# A nanobody against the toxin ParE1/3/4

Target, the ParE1/3/4 toxin from Bacillota: MSGHKVVYSEQAEKDLREIYEYIALTLLEPDIAKGQARRIMDAVVKLHHMPLRHQLYEKEPWRSKGLRVLPVDNYLVFYLPVEKQKTVAVVRIMYGGRNVEEQLLRTDTDK

Starting nanobody: QVQLVESGGGLVQPGRSLRLSCAASGYGFEVYFMAWYRQAPGKQRELVASIFSGGSTTYADSVKGRFTISRDNGKNTVYLQMNSLKPEDTAVYYCNVNFSDYWGQGTQVTVSS

The two are predicted to dock like this:
């Protein structure tokens, strides 16, 4: 049974790094940081199976581009399934309580 | 089954260098995050340096400029080059992969006259 290959964009890797660094080094909670990052990564790995099961992001232009949202705790994972290539691209990982649309506008989806 | 094998520790004089390595095995998928932590007696385990598969690195302020983290893409192996070692660097050094709760035995680094 083939599944989708899951890849992180350069920006999504930076997002995850910044989440980890903030909790671990700024809030000085390295065990909490590790747990949060692990739960996000574990959820992302599961996207290689049935990646269309999560909701489309409701706002344009991302809805028309097929951007989907996977909630993990208080974070949102934004990803694009590319069915022709059997690939899931993780585009952004953001805290869900602020600036989501603004941060998406700044995202370079070509990477 | 995941295994982590840290090596390269030892007893050295201040100002000398050591190179630590950690081989990770038992992973069926790409290792996205590798890091070195250390724990001195009576202190909490702290992050020393980290590296993502895309090459992004982070260093604790206390080691910045002296330590360099790197990784071998083909071997799931992370390295820590430790230059200009100080007595304050004395600790057991542990690697971590993909933010797991698993910790190996670590490798002892002792910097003393």
């Amino acid at each position: 049974m083939s599944g989708h290959k899951v890849v992180y964009s350069e920006q999504a890797e930076k997002d995850l790094r910044e989440i980890y660094e903030y909790i671990a080094l700024t809030l000085l909670e390295p065990d909490i940081a590790k747990g949060q990052a692990r739960r996000i990564m574990d959820a992302v790995v599961k996207l290689h199976h049935m990646p269309l099961r999560h909701q489309l992001y409701e706002k344009e232009p991302w809805r028309s581009k097929g951007l989907r949202v996977l909630p993990v705790d208080n974070y949102l994972v934004f990803y694009l399934p590319v069915e022709k290539q059997k690939t899931v691209a993780v585009v952004r990982i953001m805290y869900g309580g602020r600036n989501v649309e603004e941060q998406l506008l700044r995202t370079d989806t070509d990477k | 089954q995941v295994q982590l094998v840290e090596s390269g520790g030892g007893l050295v004089q201040p100002g000398r260098s050591l190179r630590l390595s950690c081989a990770a095995s038992g992973y069926g998928f790409e290792v996205y995050f590798m890091a070195w932590y250390r724990q001195a007696p009576g202190k909490q385990r702290e992050l020393v340096a980290s590296i993502f598969s895309g090459g992004s690195t982070t260093y604790a302020d206390s080691v910045k400029g002296r330590f360099t983290i790197s990784r071998d893409n083909g071997k799931n192996t992370v390295y820590l080059q430790m230059n200009s070692l100080k007595p304050e660097d004395t600790a057991v050094y542990y690697c971590n992969v993909n933010f797991s709760d698993y910790w190996g035995q670590g490798t002892q680094v002792t910097v003393s006259s």

The site is mostly helical. The target offers nonpolar surface at Leu16, Tyr20, Leu25, Ala37 and Met41, joined by Tyr8 from a strand. Among these lie the acidic Glu13 and Glu21 and the basic Arg17, Lys34 and Arg38. The starting nanobody meets this face with all three CDRs and part of its framework.

All structures and binding effects here are computed rather than measured, and may be mistaken. Mutations are always in the nanobody, which is numbered sequentially rather than by an antibody scheme. Each design is built from and compared with the best so far, called the reference.

## 1. Asp101→Pro

Asp101, in CDR3, forms a salt bridge with the target's Lys34. With Asp101→Pro in place, predicted binding is about the same, and the reference stays. Proline only grazes Lys34 and Arg38, so the bridge seems dispensable here, as exposed ion pairs often are.

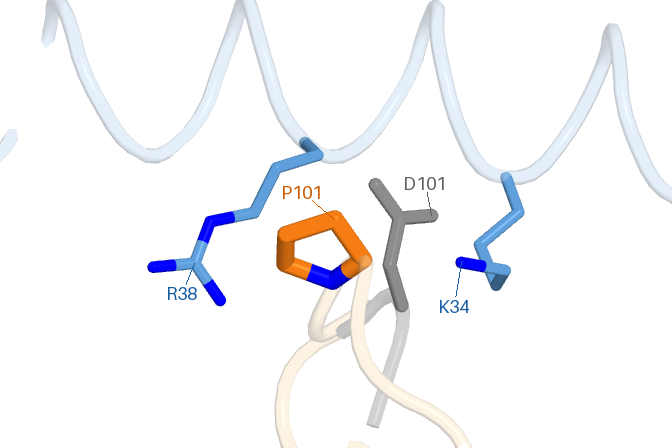
Asp101→Pro beside Lys34 and Arg38, with the old side chain gray, the new one orange and target residues blue. The close-ups each come from a single predicted structure, whose polar contacts are dashed; the text goes by what most predictions agree on, which may be fewer bonds.

## 2. Ser56→Gly + Thr58→Asn

In CDR2, Ser56 brushes the target's Arg17, while Thr58 packs against and hydrogen-bonds to its Glu21. The variant's predicted affinity comes out behind the reference's. It finds no reliable placement, so neither mutation can be singled out, though losing the hydroxyl that meets Glu21 is a plausible cost.

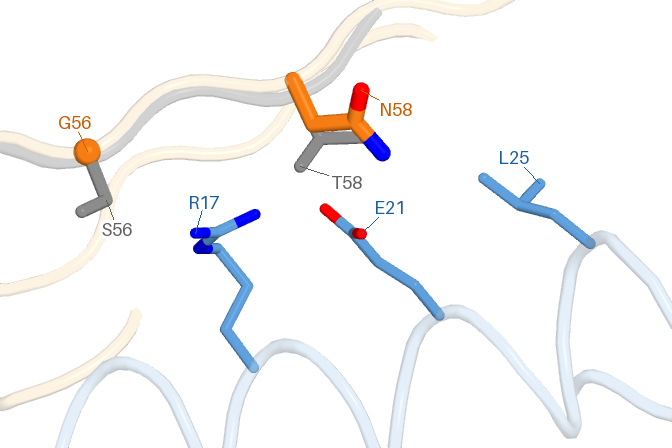
Ser56→Gly + Thr58→Asn laid onto the reference pose, near target Arg17, Glu21 and Leu25.

## 3. Gly54→Ser

Gly54, in CDR2, makes only glancing contact with the target's Glu13. The modelled affinity conferred by Gly54→Ser exceeds that of the reference, and this design takes its place. Serine hydrogen-bonds to Glu13. A small donor beside a carboxylate probably accounts for the gain, even though the nanobody's Phe52 loses its packing on target Leu16.

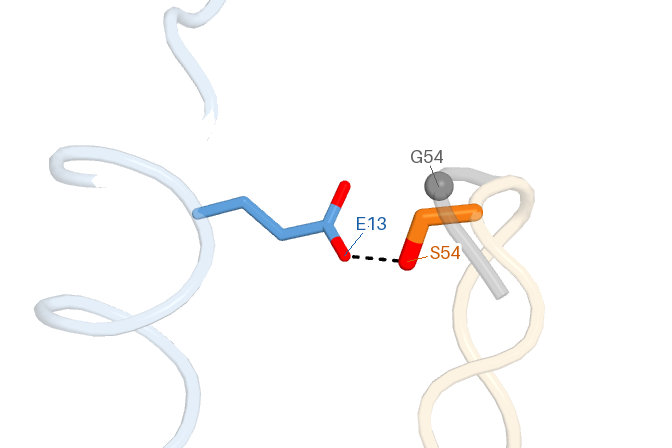
Gly54→Ser beside the target's Glu13.

## 4. Ser54→Asp + Ser100→Gly

Ser54 holds that new bond to Glu13, and Ser100 in CDR3 makes a backbone hydrogen bond to the target's Lys34. This variant's predicted engagement with the target likely fades, and it is set aside. Its position on the target is uncertain. Aspartate would face a like charge at Glu13, and glycine could loosen CDR3, so either may contribute.

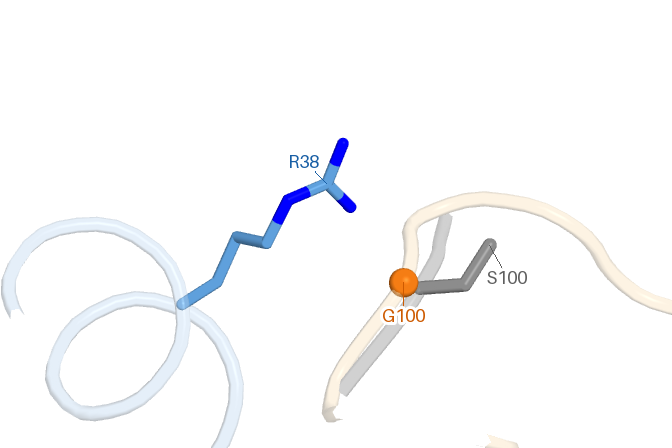
Ser100→Gly, with the target's Arg38.

## 5. Tyr32→Lys

Tyr32, in CDR1, lies against the target's Tyr8, Glu13 and Met41 and hydrogen-bonds to Glu13. Built from the reference, the lysine variant is predicted to be the stronger binder and replaces it.

Lysine still packs against Tyr8 and Met41 and now forms a salt bridge with Glu13. It seems to suit this mixed patch because its methylenes cover nonpolar surface while its amine meets the acid. The nanobody's Ser56 also settles against target Arg17.

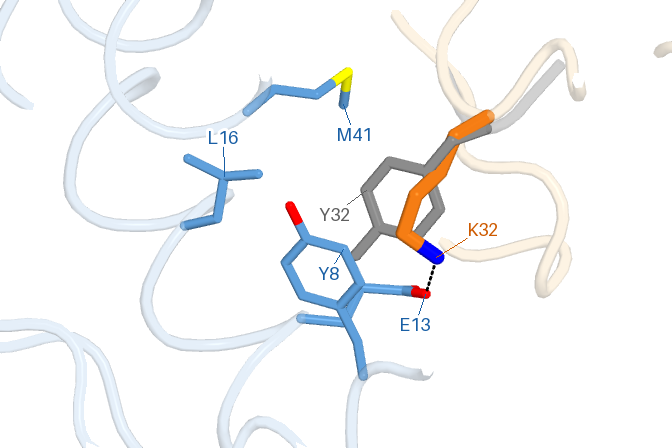
Tyr32→Lys among the target's Tyr8, Glu13, Leu16 and Met41.

## 6. Ser54→Asp + Asn96→Lys

Ser54 bonds to the target's Glu13, and Asn96 in CDR3 lies at the fringe of its Lys34. With both mutations in place, predicted binding is far weaker than for the reference. No dependable pose emerges. Each mutation puts a charge near a like charge, so repulsion is a reasonable guess, and both designs carrying Asp54 fall behind.

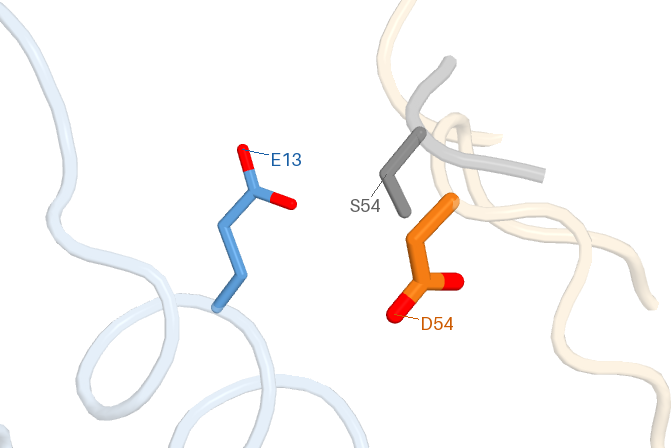
Ser54→Asp beside the target's Glu13.

## 7. Ser50→Phe + Thr58→Ser

Ser50, in CDR2, has no lasting contact with the target, while Thr58 packs and hydrogen-bonds at target Glu21. The variant's computed affinity comes out ahead, and both mutations enter the reference.

Phe50 lies across the target's Arg17, Tyr20 and Glu21, and Ser58 keeps the hydrogen bond to Glu21. Elsewhere in CDR2, Phe52 regains Leu16 and the Thr57 backbone bonds to Arg17, although Ser56 stops packing there. Filling unused space with a ring is an attractive explanation, but the two mutations are not tested separately.

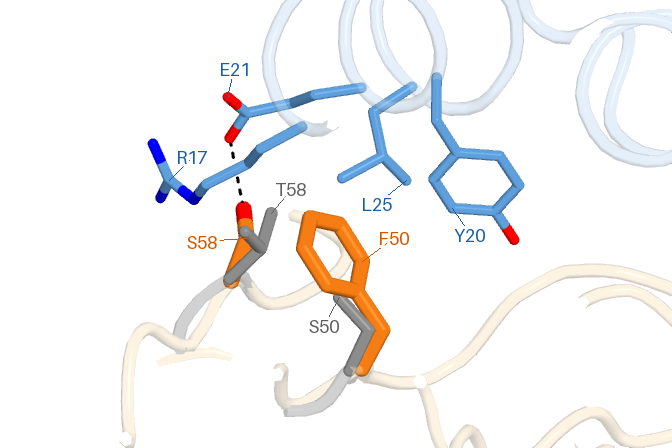
Ser50→Phe + Thr58→Ser against the target's Arg17, Tyr20, Glu21 and Leu25.

## 8. Asn98→Ile + Phe99→Asp

In CDR3, Asn98 packs on the target's Met41 and bonds through its backbone to Arg38. Phe99 reaches across target Tyr20, Lys34, Ala37, Arg38 and Met41. The predicted affinity conferred by this pair trails the reference's by a wide margin.

Ile98 takes up Tyr20, Lys34 and Ala37, but Asp99 only skims Arg38 and Met41. New polar contacts from Asn96 to target Lys34 and Asp101 to target Arg38 come with the loss of CDR2 hydrogen bonds to Glu13 and Arg17. Replacing a broadly packed ring with a carboxylate is probably costly, though isoleucine may share the blame.

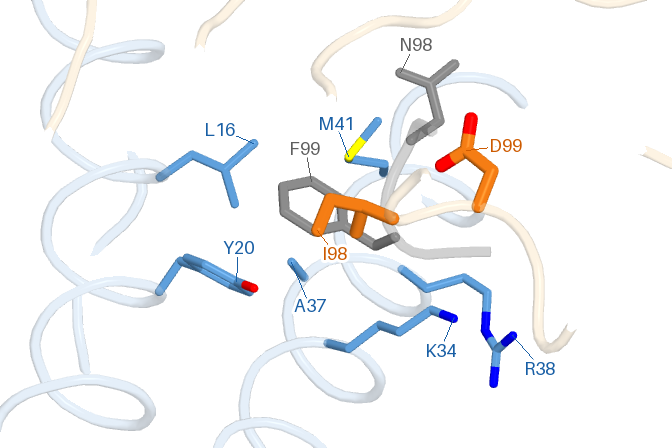
Asn98→Ile + Phe99→Asp among the target's Leu16, Tyr20, Lys34, Ala37, Arg38 and Met41.

## 9. Asn96→His

Asn96 is only just in contact with the target's Lys34. The histidine variant's modelled engagement likely weakens, so the reference stands. His96 packs against Lys34 and Asp101 gains a salt bridge to target Arg38, but Phe52 leaves target Leu16 and Asn98 leaves Met41. The larger residue may be shifting the nanobody off those nonpolar contacts.

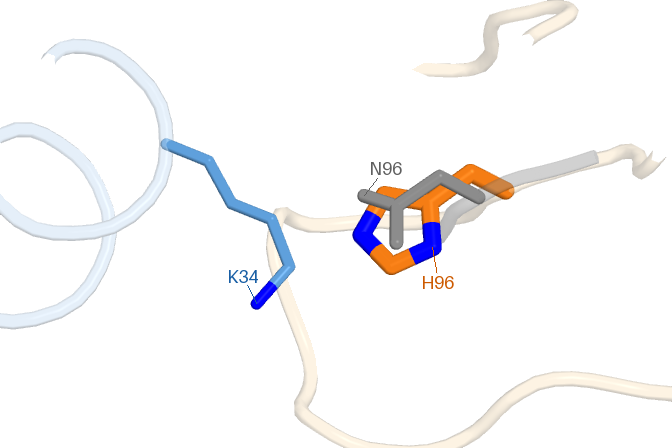
Asn96→His beside the target's Lys34.

## 10. Phe52→Leu + Asn98→Asp

Phe52 covers the target's Glu13, Leu16 and Arg17, while Asn98 contacts its Arg38 and Met41. Toward the target, this variant is predicted to be much the weaker binder, and it is dropped.

Leu52 reaches only Arg17, and Asp98 keeps the backbone bond to Arg38 but loses Met41. The nanobody's Lys32 also comes off target Tyr8, and Ser54 loses its bond to Glu13. Both mutated sites give up packing with nothing in return, which probably explains the fall.

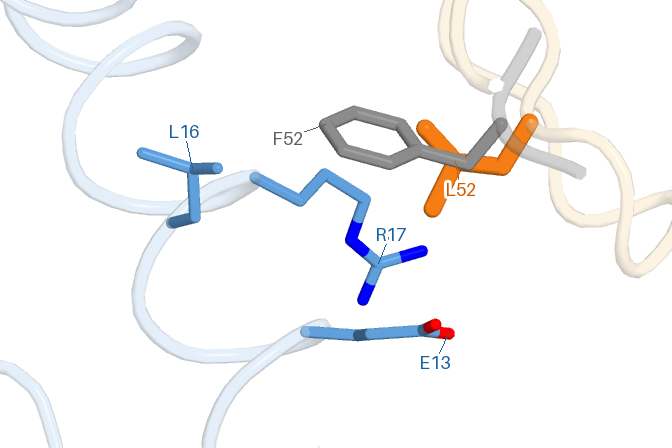
Phe52→Leu beside the target's Glu13, Leu16 and Arg17.

## 11. Phe52→Tyr

Here only the Phe52 ring, seated on target Glu13, Leu16 and Arg17, changes. With Phe52→Tyr in place, computed binding is far weaker than for the reference. The variant has no well-defined pose to inspect. Since the only addition is a hydroxyl at the ring's tip, the site may have no room for extra length.

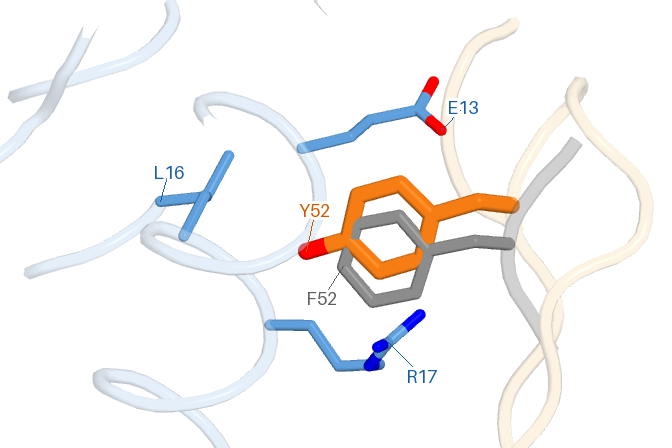
Phe52→Tyr with the target's Glu13, Leu16 and Arg17.

## 12. Phe99→Met + Asp101→Trp

Phe99 spans the target from Tyr20 to Met41, and Asp101 pairs with target Lys34. The variant's predicted affinity comes out far behind the reference's, with no convincing placement on the target. Proline was tolerated at 101 earlier, so losing the salt bridge seems an insufficient explanation. The missing phenyl ring or the bulk of tryptophan is more plausible.

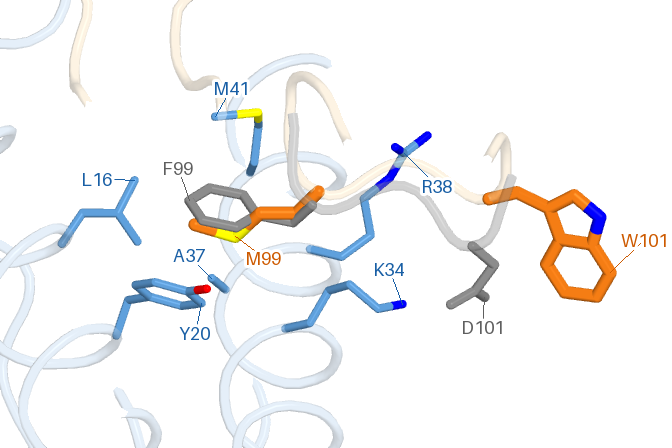
Phe99→Met + Asp101→Trp laid onto the reference pose, near target Leu16, Tyr20, Lys34, Ala37, Arg38 and Met41.

## 13. Phe50→Tyr + Phe52→Thr

These CDR2 rings both touch the target's Arg17, with Phe50 extending to Tyr20 and Glu21, and Phe52 to Glu13 and Leu16. The modelled affinity conferred by the pair falls well short of the reference's. The pose is unresolved. Threonine would cover much less surface and the tyrosine hydroxyl may crowd its site, but their effects cannot be separated.

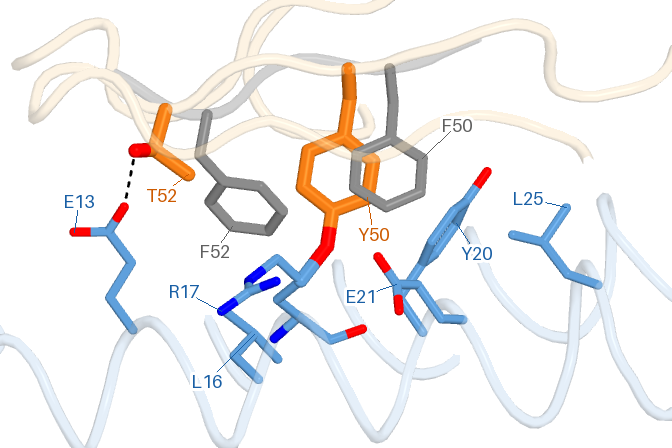
Phe50→Tyr + Phe52→Thr along the target's Glu13, Leu16, Arg17, Tyr20, Glu21 and Leu25.

## 14. Phe52→His + Asn98→Val

Phe52 rests on the target's Glu13, Leu16 and Arg17. Asn98 touches its Met41 and makes a backbone bond to Arg38. This variant's predicted engagement likely intensifies, and it becomes the reference.

His52 stays against Arg17 and hydrogen-bonds to Glu13, as a compact ring with a donor can. Val98 packs on target Tyr20, and its backbone now bonds to Lys34. CDR1 rearranges too: Phe29 gains the target's Tyr8, Glu13 and Leu16, while Lys32 leaves Tyr8 and Met41 and Phe33 leaves Tyr20. The gain may lie in this whole reseating, and neither mutation can claim it alone.

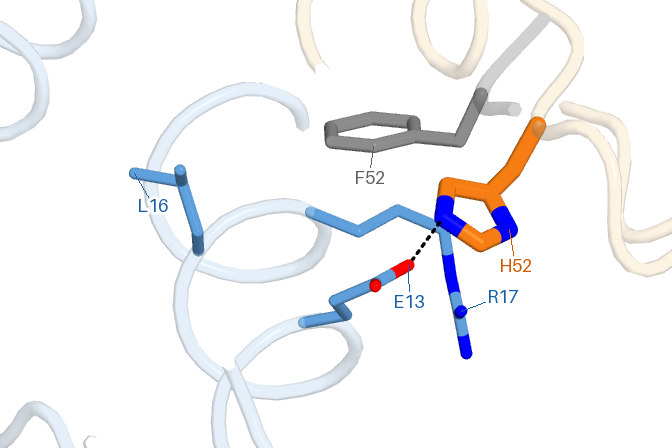
Phe52→His beside the target's Glu13, Leu16 and Arg17.

## 15. Tyr59→Pro + Val98→Phe

Tyr59, in CDR2, just reaches the target's Leu25, while Val98 sits against Tyr20 and bonds through its backbone to Lys34. Built from the new reference, the variant is predicted to be a far weaker binder. It adopts no trustworthy pose. Proline could distort the backbone at 59, and phenylalanine may overfill the space at 98.

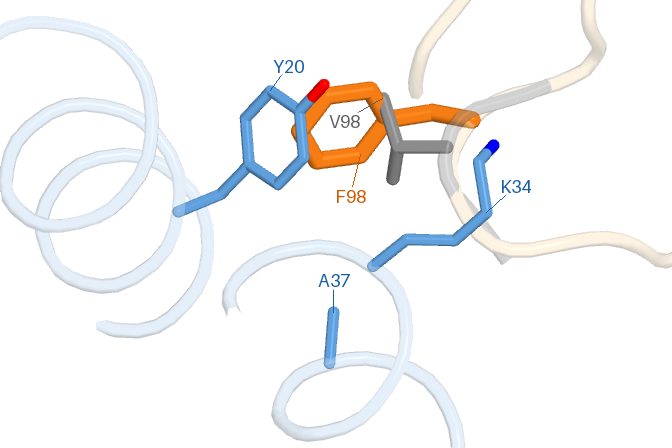
Val98→Phe laid onto the reference pose, near target Tyr20, Lys34 and Ala37.

## 16. Val98→Leu

Val98, with its contacts to target Tyr20 and Lys34, now changes alone. With leucine in place, predicted binding is weaker, and valine stays. Leu98 keeps both contacts, but the nanobody's Phe33 loses target Leu16. The local contacts do not explain the drop, though the longer side chain may nudge its neighbours out of place.

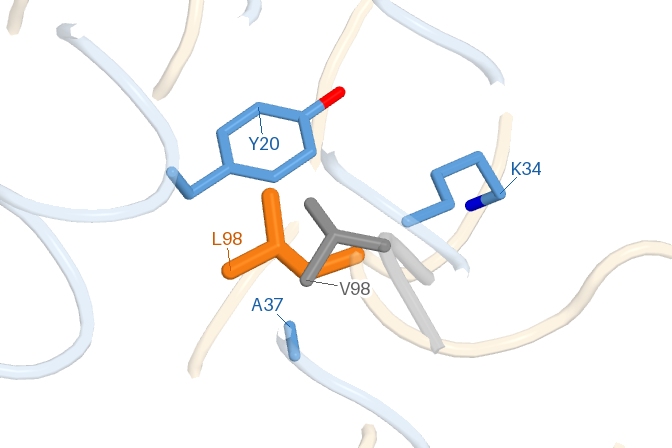
Val98→Leu beside the target's Tyr20, Lys34 and Ala37.

## 17. Ser56→Trp + Phe99→Trp

Ser56 packs against and hydrogen-bonds to the target's Arg17. Phe99 now lies on target Leu16, Ala37, Arg38 and Met41, with a backbone bond to Arg38. The variant's computed affinity comes out far behind, leaving the reference unchanged. No settled pose is found. Both sites are already in close contact, so an indole may be too large for either.

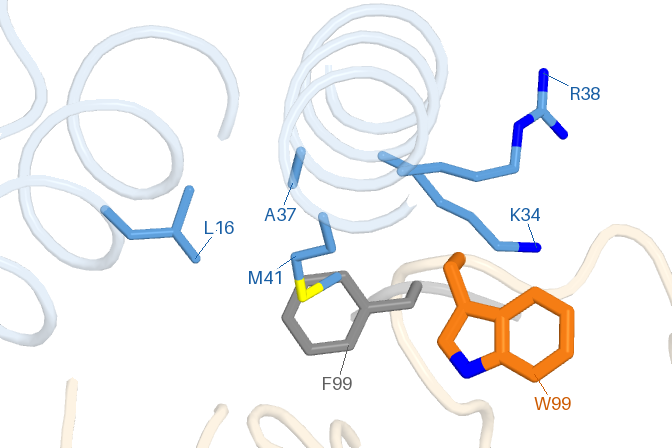
Phe99→Trp among the target's Leu16, Lys34, Ala37, Arg38 and Met41.

## The best design and what the target wants

Design 14 is the best overall, carrying Tyr32→Lys + Ser50→Phe + Phe52→His + Gly54→Ser + Thr58→Ser + Asn98→Val. It is predicted to bind far better than the starting nanobody, and its interface is modelled with confidence.

Final nanobody: QVQLVESGGGLVQPGRSLRLSCAASGYGFEVKFMAWYRQAPGKQRELVAFIHSSGSTSYADSVKGRFTISRDNGKNTVYLQMNSLKPEDTAVYYCNVVFSDYWGQGTQVTVSS

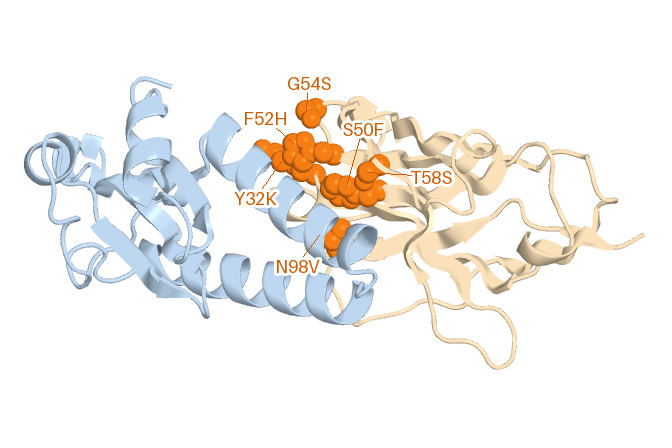
The final complex, with the target pale blue, the nanobody pale orange and side chains that differ from the start as orange spheres.

The predictions favor phenyl rings on the target's nonpolar surface. Phe99 covers Leu16, Ala37, Arg38 and Met41, and every design replacing it falls far behind, though always with a second mutation. Phe50 covers Arg17, Tyr20 and Glu21, while Phe29 and Phe33 close in around Leu16. At nanobody position 98, against target Tyr20, compact valine is preferred to leucine.

Around the target's Glu13, they favor donors and positive charge: Lys32, His52 and Ser54, although the Ser54 bond is not among the final contacts. Small hydroxyls at 56 and 58 suit target Arg17 and Glu21. The target's Lys34 and Arg38 are held largely by the CDR3 backbone, so the Asp101 salt bridge, now to Arg38, may matter less. The framework completes the interface, with Tyr37 bonding to target Tyr20 and Lys34, Leu47 on Tyr20 and Leu25, and Trp103 on Lys34.

The predictions argue against like charges near the target's Glu13 or Lys34, against stripping the rings from nanobody positions 52 and 99, and against added bulk where the fit is already close, most clearly tyrosine at 52, histidine at 96 and leucine at 98.